# A nanobody against a TfoX N-terminal domain-containing protein

Target, from Actinomycetes: MAYDEQLAARVRELVPPGTAETRMFGGLAFMVNTHMALSLSGDGLLVRVDDPEAAAARGAEEMRMGERVMTGFMRVPAAALATDDALAGWVGPAVAEAQATPPKVRKTPKTPRRPKGSDKNG

Starting nanobody: QVQLVESGGGLVQAGGSLRLSCAASGRTSNIYAMGWFRQAQGKEREFVATIDWSGGSTYYTNSVKGRFTISRDDATNTVYLQMNSLKPEDTAIYYCAAIDLDRLGEGTDEDSYDYWGQGTQVTVSS

The two are predicted to dock like this:
């Protein structure tokens, strides 16, 4: 299963209007200010955090990419996202942190390559 | 800061094989995917293959499917491109590239890659 479509719909209600979505290998990322604020994979979230100890105290978990521990992002399991208030408590700060991070400069002019909404309309 | 170093390029006759390597060093903790692009003289750089670090998913451009295989070694942060049944049209400079999780994008999109190697020449003679 790539990602939870119902969770994605709930996240869309909380992010700023027009927040870009990017497909990743089997998942969906929400891009704010050129940075990933959060992404969906399976039934949970990967969220941007500025204080990993505080996030861990709230139920977030370290995530590994192979043998490497991610920095700046943590996994929030589905059990911690059951209510809208709980979800907003993770989404809001992640968006704010991405908004506060200086945007990356685009390397070269290019036609945007987002997933078409038409691929999902079938 | 991430540095990518390619090796394994060279001259080979059509039908032959080469194996390219790319080692990542520096602040590699958030490399989400690594891949290969190539640029033939006078042409735009094009996607060849990519592999992610979370699930090991792979993508290939159509012209190399069945002939090229991308793989990774997590312990050394190294990606490999095994190139078999090489053709003269595979001649190009091959670039290793990596995606940082912070600016995640599609692995086939050149603009998604934050770090690039210097390139290694592959020349396939008839």
């Amino acid at each position: 299963m790539a990602y939870d479509e119902q969770l994605a719909a709930r996240v869309r209600e909380l992010v700023p209007p027009g927040t870009a979505e990017t497909r990743m290998f089997g998942g969906l990322a929400f891009m704010v200010n050129t940075h990933m604020a959060l992404s969906l994979s399976g039934d949970g979230l990967l969220v941007r955090v500025d204080d990993p100890e505080a996030a861990a105290a709230r139920g977030a978990e370290e995530m590994r990419m192979g043998e490497r521990v991610m920095t700046g992002f943590m996994r929030v399991p589905a059990a911690a996202l059951a209510t809208d208030d709980a979800l907003a408590g993770w989404v809001g700060p992640a968006v704010a942190e991405a908004q506060a991070t200086p945007p990356k400069v685009r390397k070269t002019p290019k036609t945007p390559r987002r997933p078409k909404g038409s691929d999902k309309n079938g | 800061q991430v540095q990518l170093v390619e090796s394994g390029g060279g001259l080979v006759q059509a039908g032959g094989s080469l194996r390219l390597s790319c080692a990542a060093s520096g602040r590699t903790s958030n490399i989400y995917a690594m891949g290969w692009f190539r640029q033939a003289q006078g042409k735009e750089r094009e996607f060849v293959a990519t592999i992610d670090w979370s699930g090991g998913s792979t993508y290939y451009t159509n012209s190399v499917k069945g002939r090229f295989t991308i793989s990774r070694d997590d312990a050394t942060n190294t990606v490999y491109l095994q190139m078999n049944s090489l053709k003269p049209e595979d001649t190009a400079i091959y670039y290793c590239a990596a995606i940082d999780l912070d600016r995640l994008g599609e692995g086939t999109d050149e603009d998604s890659y934050d770090y690039w190697g210097q390139g290694t020449q592959v020349t396939v003679s008839s």

The site spans target strands carrying Met24, Met36 and Phe73, and loops carrying Phe25, Met65, Arg68 and Lys104. Numbering runs sequentially along each chain, without an antibody scheme. All structures and binding outcomes here are computed predictions, with no measured affinities behind them.

Each step makes substitutions in the reference, the best binder so far, and is judged against it.

## CDR2, CDR1 and the beginning of CDR3

Step 1. Binder Asp52 rests against target Phe25, Trp53 lies on target Met65 and Arg68, and Ser57 has no lasting contact. True or false: D52K, W53L and S57L together cost some binding.

Prediction: false; binding is retained, and the reference stays. Lys52 and Leu57 both touch target Phe25, while the smaller Leu53 hardly reaches Met65 and Arg68. Gains and losses may cancel.

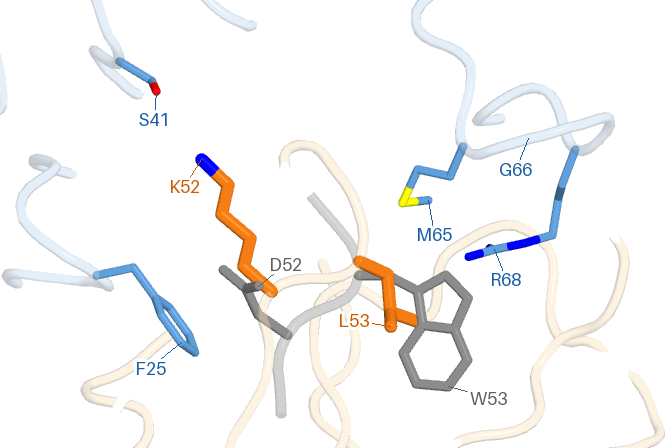
W53L and D52K near target Phe25, Met65 and Arg68, with old side chains gray, new ones orange and target residues blue. Here and below, any dashes link polar atoms that lie close in one sampled model; the description keeps to bonds found in a majority of the models.

Step 2. Binder Tyr32 sits against target Met24, Phe25 and Met65, and Asp100 grazes target Lys104. Are Y32F and D100G tolerated without loss of affinity?

Prediction: no, affinity is lost. The variant has no reliable placement on the target. Phenylalanine keeps the ring, whereas glycine could loosen CDR3, but this step cannot separate them.

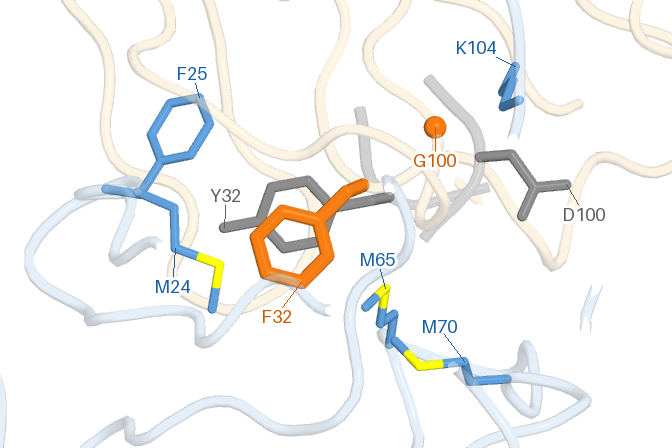
Y32F and D100G with target Met24, Phe25, Met65 and Lys104.

Step 3. Binder Asp102 hydrogen-bonds to target His35, forms salt bridges with Arg48 and Lys104, and pairs backbones with Met36. Is D102A a gain, a loss or neutral for binding?

Prediction: a loss, with the pose left uncertain. A methyl group probably offers too little to replace the aspartate's side-chain contacts.

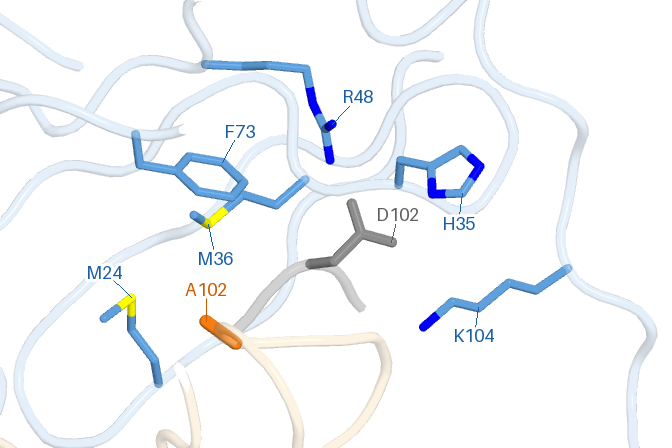
D102A laid onto the earlier pose, beside target His35, Met36, Arg48 and Lys104.

Step 4. Binder Tyr32 touches target Met24, Phe25 and Met65, while Arg103 sits near a like charge, target Arg106. Does Y32F with R103E improve binding?

Prediction: no, it is roughly neutral, and the reference stays. Phe32 keeps target Met24 and Phe25 but loses Met65. Glu103 leans on target Lys104 and forms a salt bridge with Arg106, yet the pair brings no net benefit. Since Phe32 is tolerated here, D100G becomes the likelier cause in step 2.

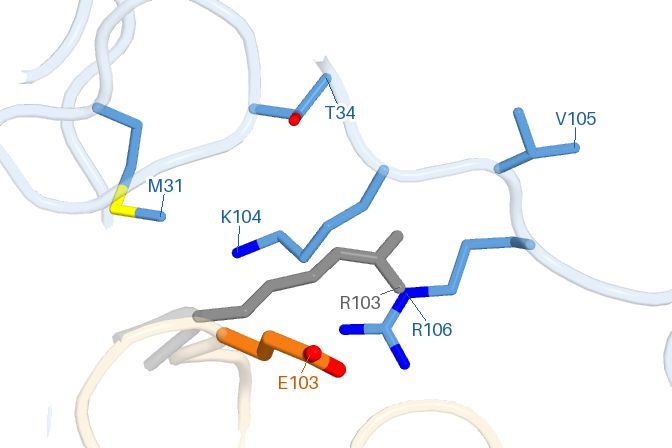
R103E near target Lys104 and Arg106.

Step 5. Binder Asp100 skims target Lys104, and Asp102 engages target His35, Met36, Arg48 and Lys104. Which way do D100L and D102S shift affinity?

Prediction: downward, and no dependable pose emerges. Serine may be too small at 102, as alanine seems to be, though Leu100 could share responsibility.

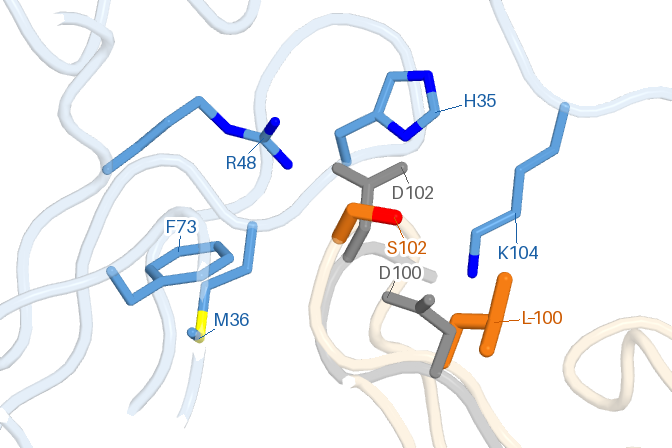
D102S and D100L near target His35, Arg48 and Lys104.

## Around target Phe25 and the neighbouring loops

Step 6. Binder Asp52 lies against target Phe25. True or false: D52S weakens binding.

Prediction: false; it gains binding, and this variant becomes the reference. Ser52 still touches the ring, and binder Arg45 now meets target Thr111. A small neutral group probably suits Phe25 better than a carboxylate, which is costly to shield from water.

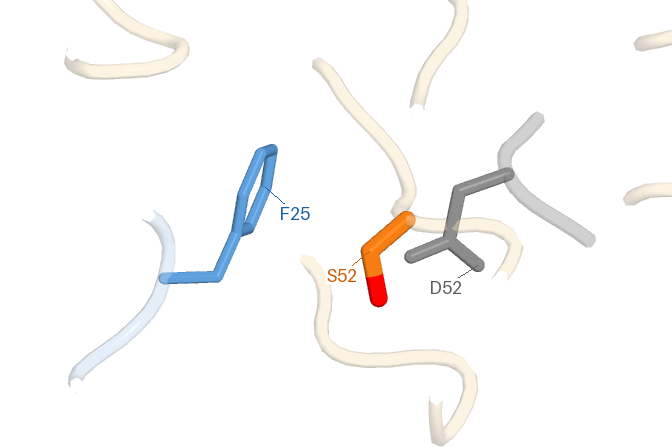
D52S beside target Phe25.

Step 7. Binder Glu106 only brushes target Thr22, Arg23 and Met24. Is E106R tolerated without loss of affinity?

Prediction: no, affinity is lost, and the placement becomes unreliable. Those light contacts explain little, but a positive charge near target Arg23 may be repelled.

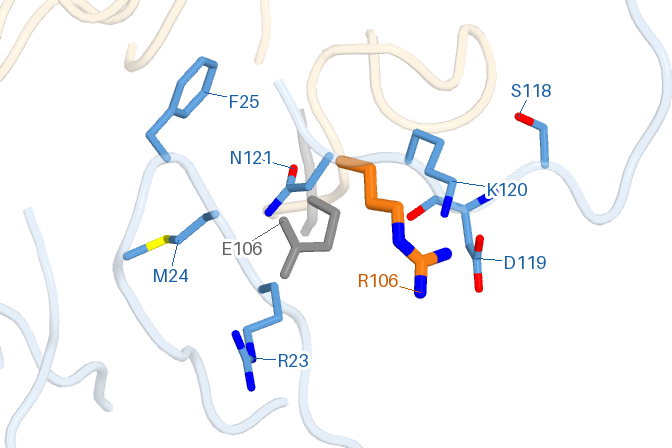
E106R near target Arg23, Met24 and Phe25.

Step 8. Binder Ser29 lightly touches target Met65 and the stretch from Arg68 to Thr71, while Ser57 grazes target Phe25. How would you label S29F with S57R: gain, loss or neutral?

Prediction: loss. No trustworthy pose is found. A ring at 29 might crowd the target loop, or arginine at 57 might suit Phe25 poorly.

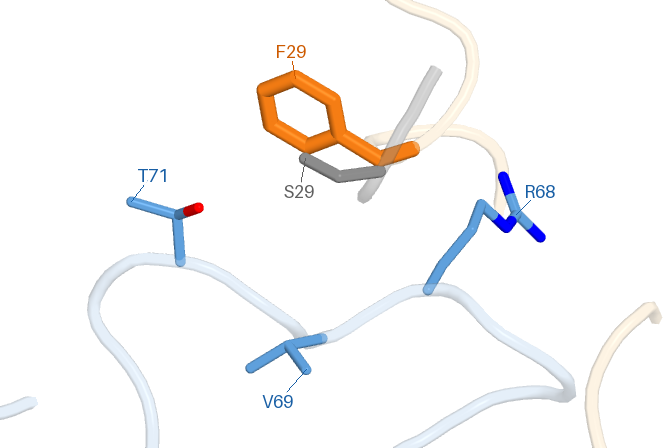
S29F beside target Arg68, Val69 and Thr71.

## CDR3 along the target's strands

Step 9. Binder Gly105 lies lightly along target Thr22 to Met24, and the backbone of Tyr113 hydrogen-bonds to target Lys110. Do G105P and Y113L improve binding?

Prediction: no, they make it far worse, leaving no credible pose. Proline may forbid a backbone shape that glycine allows, though losing the tyrosine ring could also unsettle CDR3.

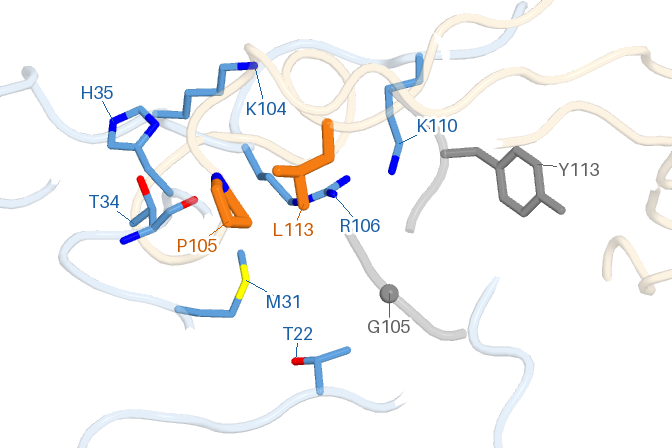
G105P and Y113L laid onto the earlier pose, with target Thr22, Lys104 and Lys110.

Step 10. Binder Arg103 contacts target Met31, Lys104 and the like-charged Arg106. Binder Gly107 just reaches target Phe25, and Asp109 has no persistent partner. In which direction do R103F, G107E and D109S move affinity?

Prediction: upward, and all three enter the reference. Phe103 rests on target Thr34 and Lys104, and Glu107 lies against target Phe25 and hydrogen-bonds to its backbone. Ser109 remains unengaged. Binder Asp102 loses its salt bridge to target Lys104 but adds a hydrogen bond to Met36's backbone. The new packing and bonding plausibly help, although no substitution can be singled out.

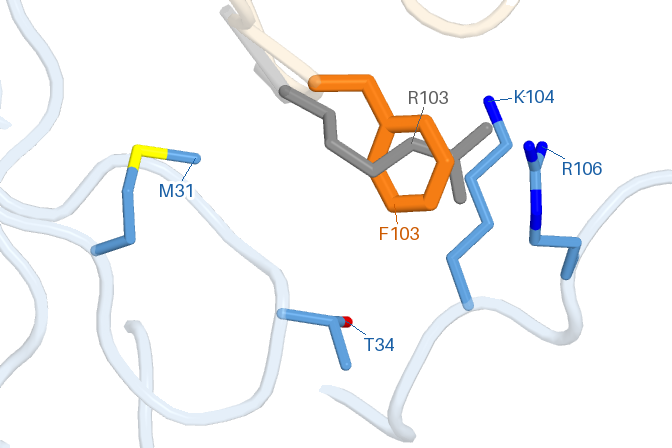
R103F among target Met31, Thr34, Lys104 and Arg106.

## CDR1 and CDR2 against the target's loops

Step 11. The backbone of binder Thr28 hydrogen-bonds to target Arg68, and Tyr32 covers target Met24 and Phe25. True or false: T28P with Y32D costs binding.

Prediction: true, and the loss is large, with no convincing pose. Aspartate replaces a ring with a charge beside nonpolar side chains, and proline may distort CDR1. Either could be responsible.

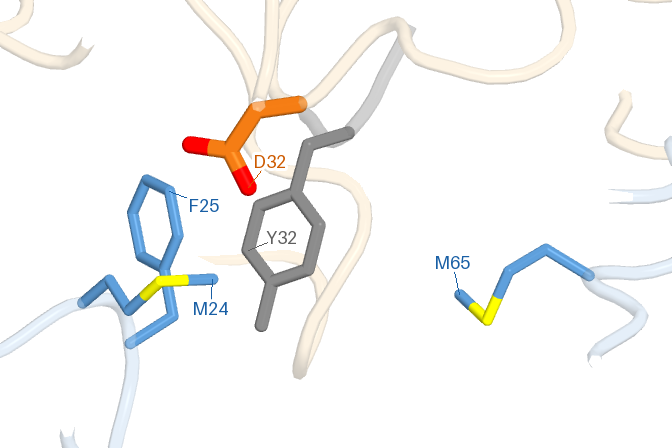
Y32D near target Met24, Phe25 and Met65.

Step 12. Binder Asn30 hydrogen-bonds to the backbone of target Thr71, and Thr50 touches target Phe25. Are N30T and T50N tolerated?

Prediction: no, affinity is lost. The pose shifts, and Thr30 only skims target Arg68 and Thr71, while Asn50 keeps contact with Phe25. Binder Asp102 also loses its added bond to target Met36. Threonine may be too short to reach the backbone as asparagine does, though T50N could contribute.

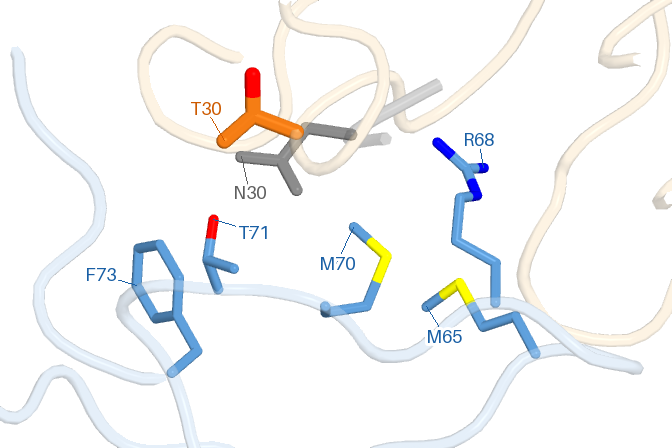
N30T near target Arg68, Met70 and Thr71.

Step 13. Binder Ser54 scarcely meets target Met63 and Met65, while Tyr59 lies on target Phe25. Is S54L with Y59F a gain, a loss or neutral?

Prediction: a gain, and both are carried forward. Leu54 settles against both methionines and Phe59 stays on Phe25, although binder Asp102 gives up its added bond to target Met36. The extra nonpolar contact is a plausible reason, but Y59F may help too.

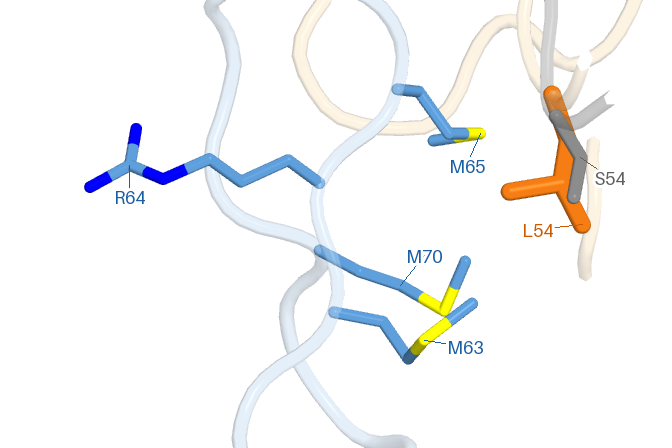
S54L beside target Met63 and Met65.

## Around target Met24, Phe25 and Met36

Step 14. Binder Asp102 hydrogen-bonds to target His35, forms a salt bridge with Arg48 and pairs backbones with Met36. Binder Leu104 contacts target Met24, Ala29 and Met36. Do D102R and L104P improve binding?

Prediction: yes, and both join the reference. Arg102 gives up the His35 and Arg48 contacts, keeps the backbone pairing and reaches target Phe73. Pro104 nestles among target Met24, Met31 and Met36, while some binder contacts with target Arg68 and Met63 lapse. So a negative charge at 102 is dispensable, at least alongside Pro104. Arginine's long chain may supply contact that alanine and serine cannot, and proline may steady the loop.

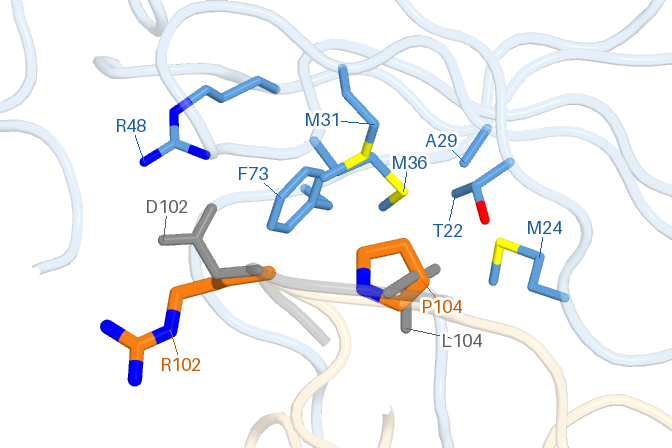
D102R and L104P with target Met24, Met31, Met36, Arg48 and Phe73.

Step 15. Binder Ser52 touches target Phe25. Which way does S52E shift affinity?

Prediction: downward. Glu52 still meets the ring, and the binder even adds contacts with target Met24, Ala29 and Met63, so contacts alone do not explain the drop. As with aspartate, an acid beside Phe25 seems less suitable than serine.

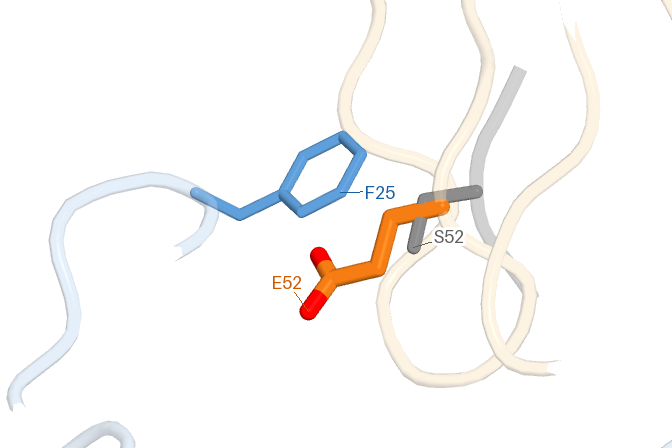
S52E beside target Phe25.

Step 16. Binder Leu54 rests on target Met65, and Pro104 on target Met24, Met31 and Met36. True or false: L54S with P104M costs binding.

Prediction: true, by a wide margin. Ser54 hardly touches the target, and Met104 keeps Met24 and Met36 but misses Met31. Binder Ile99 gains target Phe25, but contacts are lost with target Arg68, Thr71 and Phe73. Thinner packing and a more flexible CDR3 probably combine.

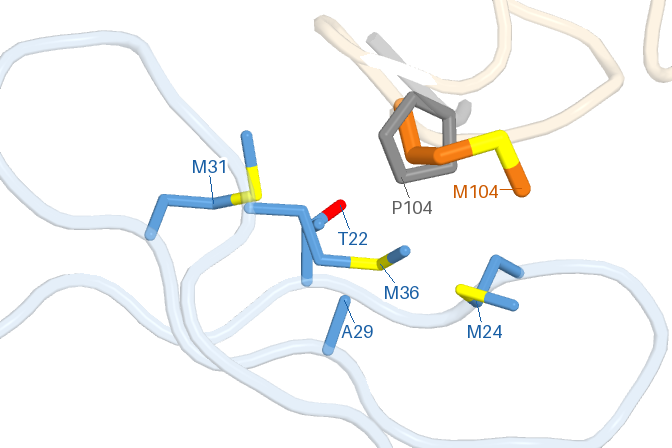
P104M among target Met24, Met31 and Met36.

Step 17. Binder Pro104 sits among target Met24, Met31 and Met36, and Gly105 skirts target Thr22 to Met24. Are P104T and G105V tolerated without loss of affinity?

Prediction: no, affinity falls sharply. Thr104 merely grazes target Met31, while Val105 takes up contact with Met24. Binder Leu101 leaves target Leu46, and binder Glu106 loses its backbone pairing with target Arg23. Despite added contacts from CDR1 and CDR2, these branched residues seem to pull CDR3 out of its fit.

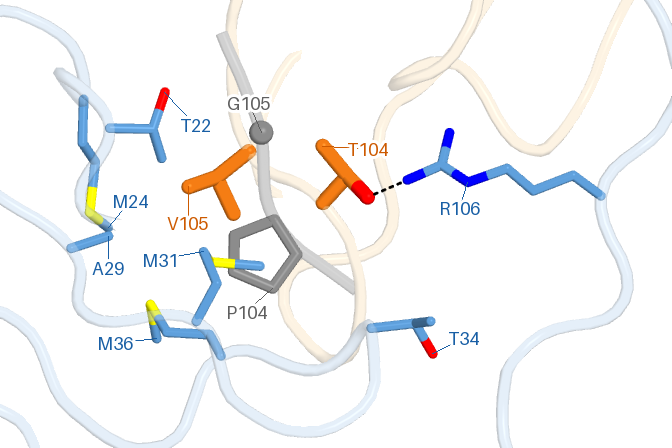
P104T and G105V near target Met24, Met31 and Met36, with the old binder laid onto the new pose.

## What this target wants from a binder

The best design comes from step 14 and carries D52S, S54L, Y59F, D102R, R103F, L104P, G107E and D109S. It is predicted to bind far better than the start, with a confidently modelled interface.

Final nanobody: QVQLVESGGGLVQAGGSLRLSCAASGRTSNIYAMGWFRQAQGKEREFVATISWLGGSTFYTNSVKGRFTISRDDATNTVYLQMNSLKPEDTAIYYCAAIDLRFPGEETSEDSYDYWGQGTQVTVSS

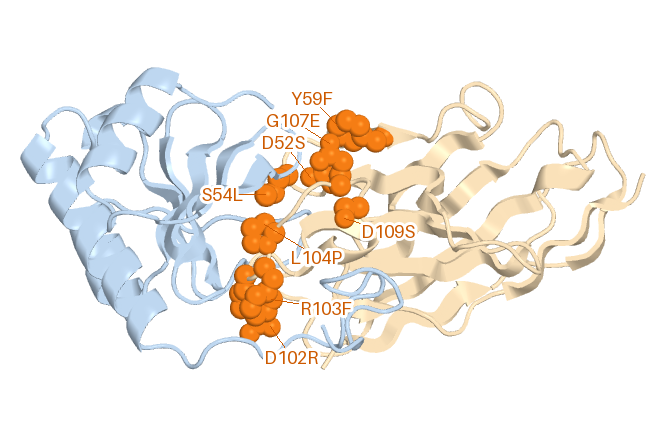
The final complex, with the target pale blue, the binder pale orange and side chains that differ from the start as orange spheres.

The predictions favor nonpolar cover for the target's methionines and aromatic rings. Around target Phe25, that means rings at binder positions 32 and 59 and a small neutral serine at 52. Binder Trp53 and Leu54 cover target Met65. In CDR3, Leu101 fits against target Met36, Leu46, Met70 and Phe73, with a long side chain at 102, a ring at 103 and proline at 104.

Hydrogen bonds appear to hold this packing in place: binder Asn30 to target Thr71, binder Glu107 to the backbone of target Phe25, and backbone pairing from binder Arg102 and Glu106 to target Met36 and Arg23, respectively.

The predictions disfavor acids at binder position 52, alanine at 102 and arginine at 106. Evidence from combined substitutions is less certain, but it argues for keeping Asn30, Asp100, Pro104 and Gly105, and against bulk at 29, aspartate at 32 or serine at 102.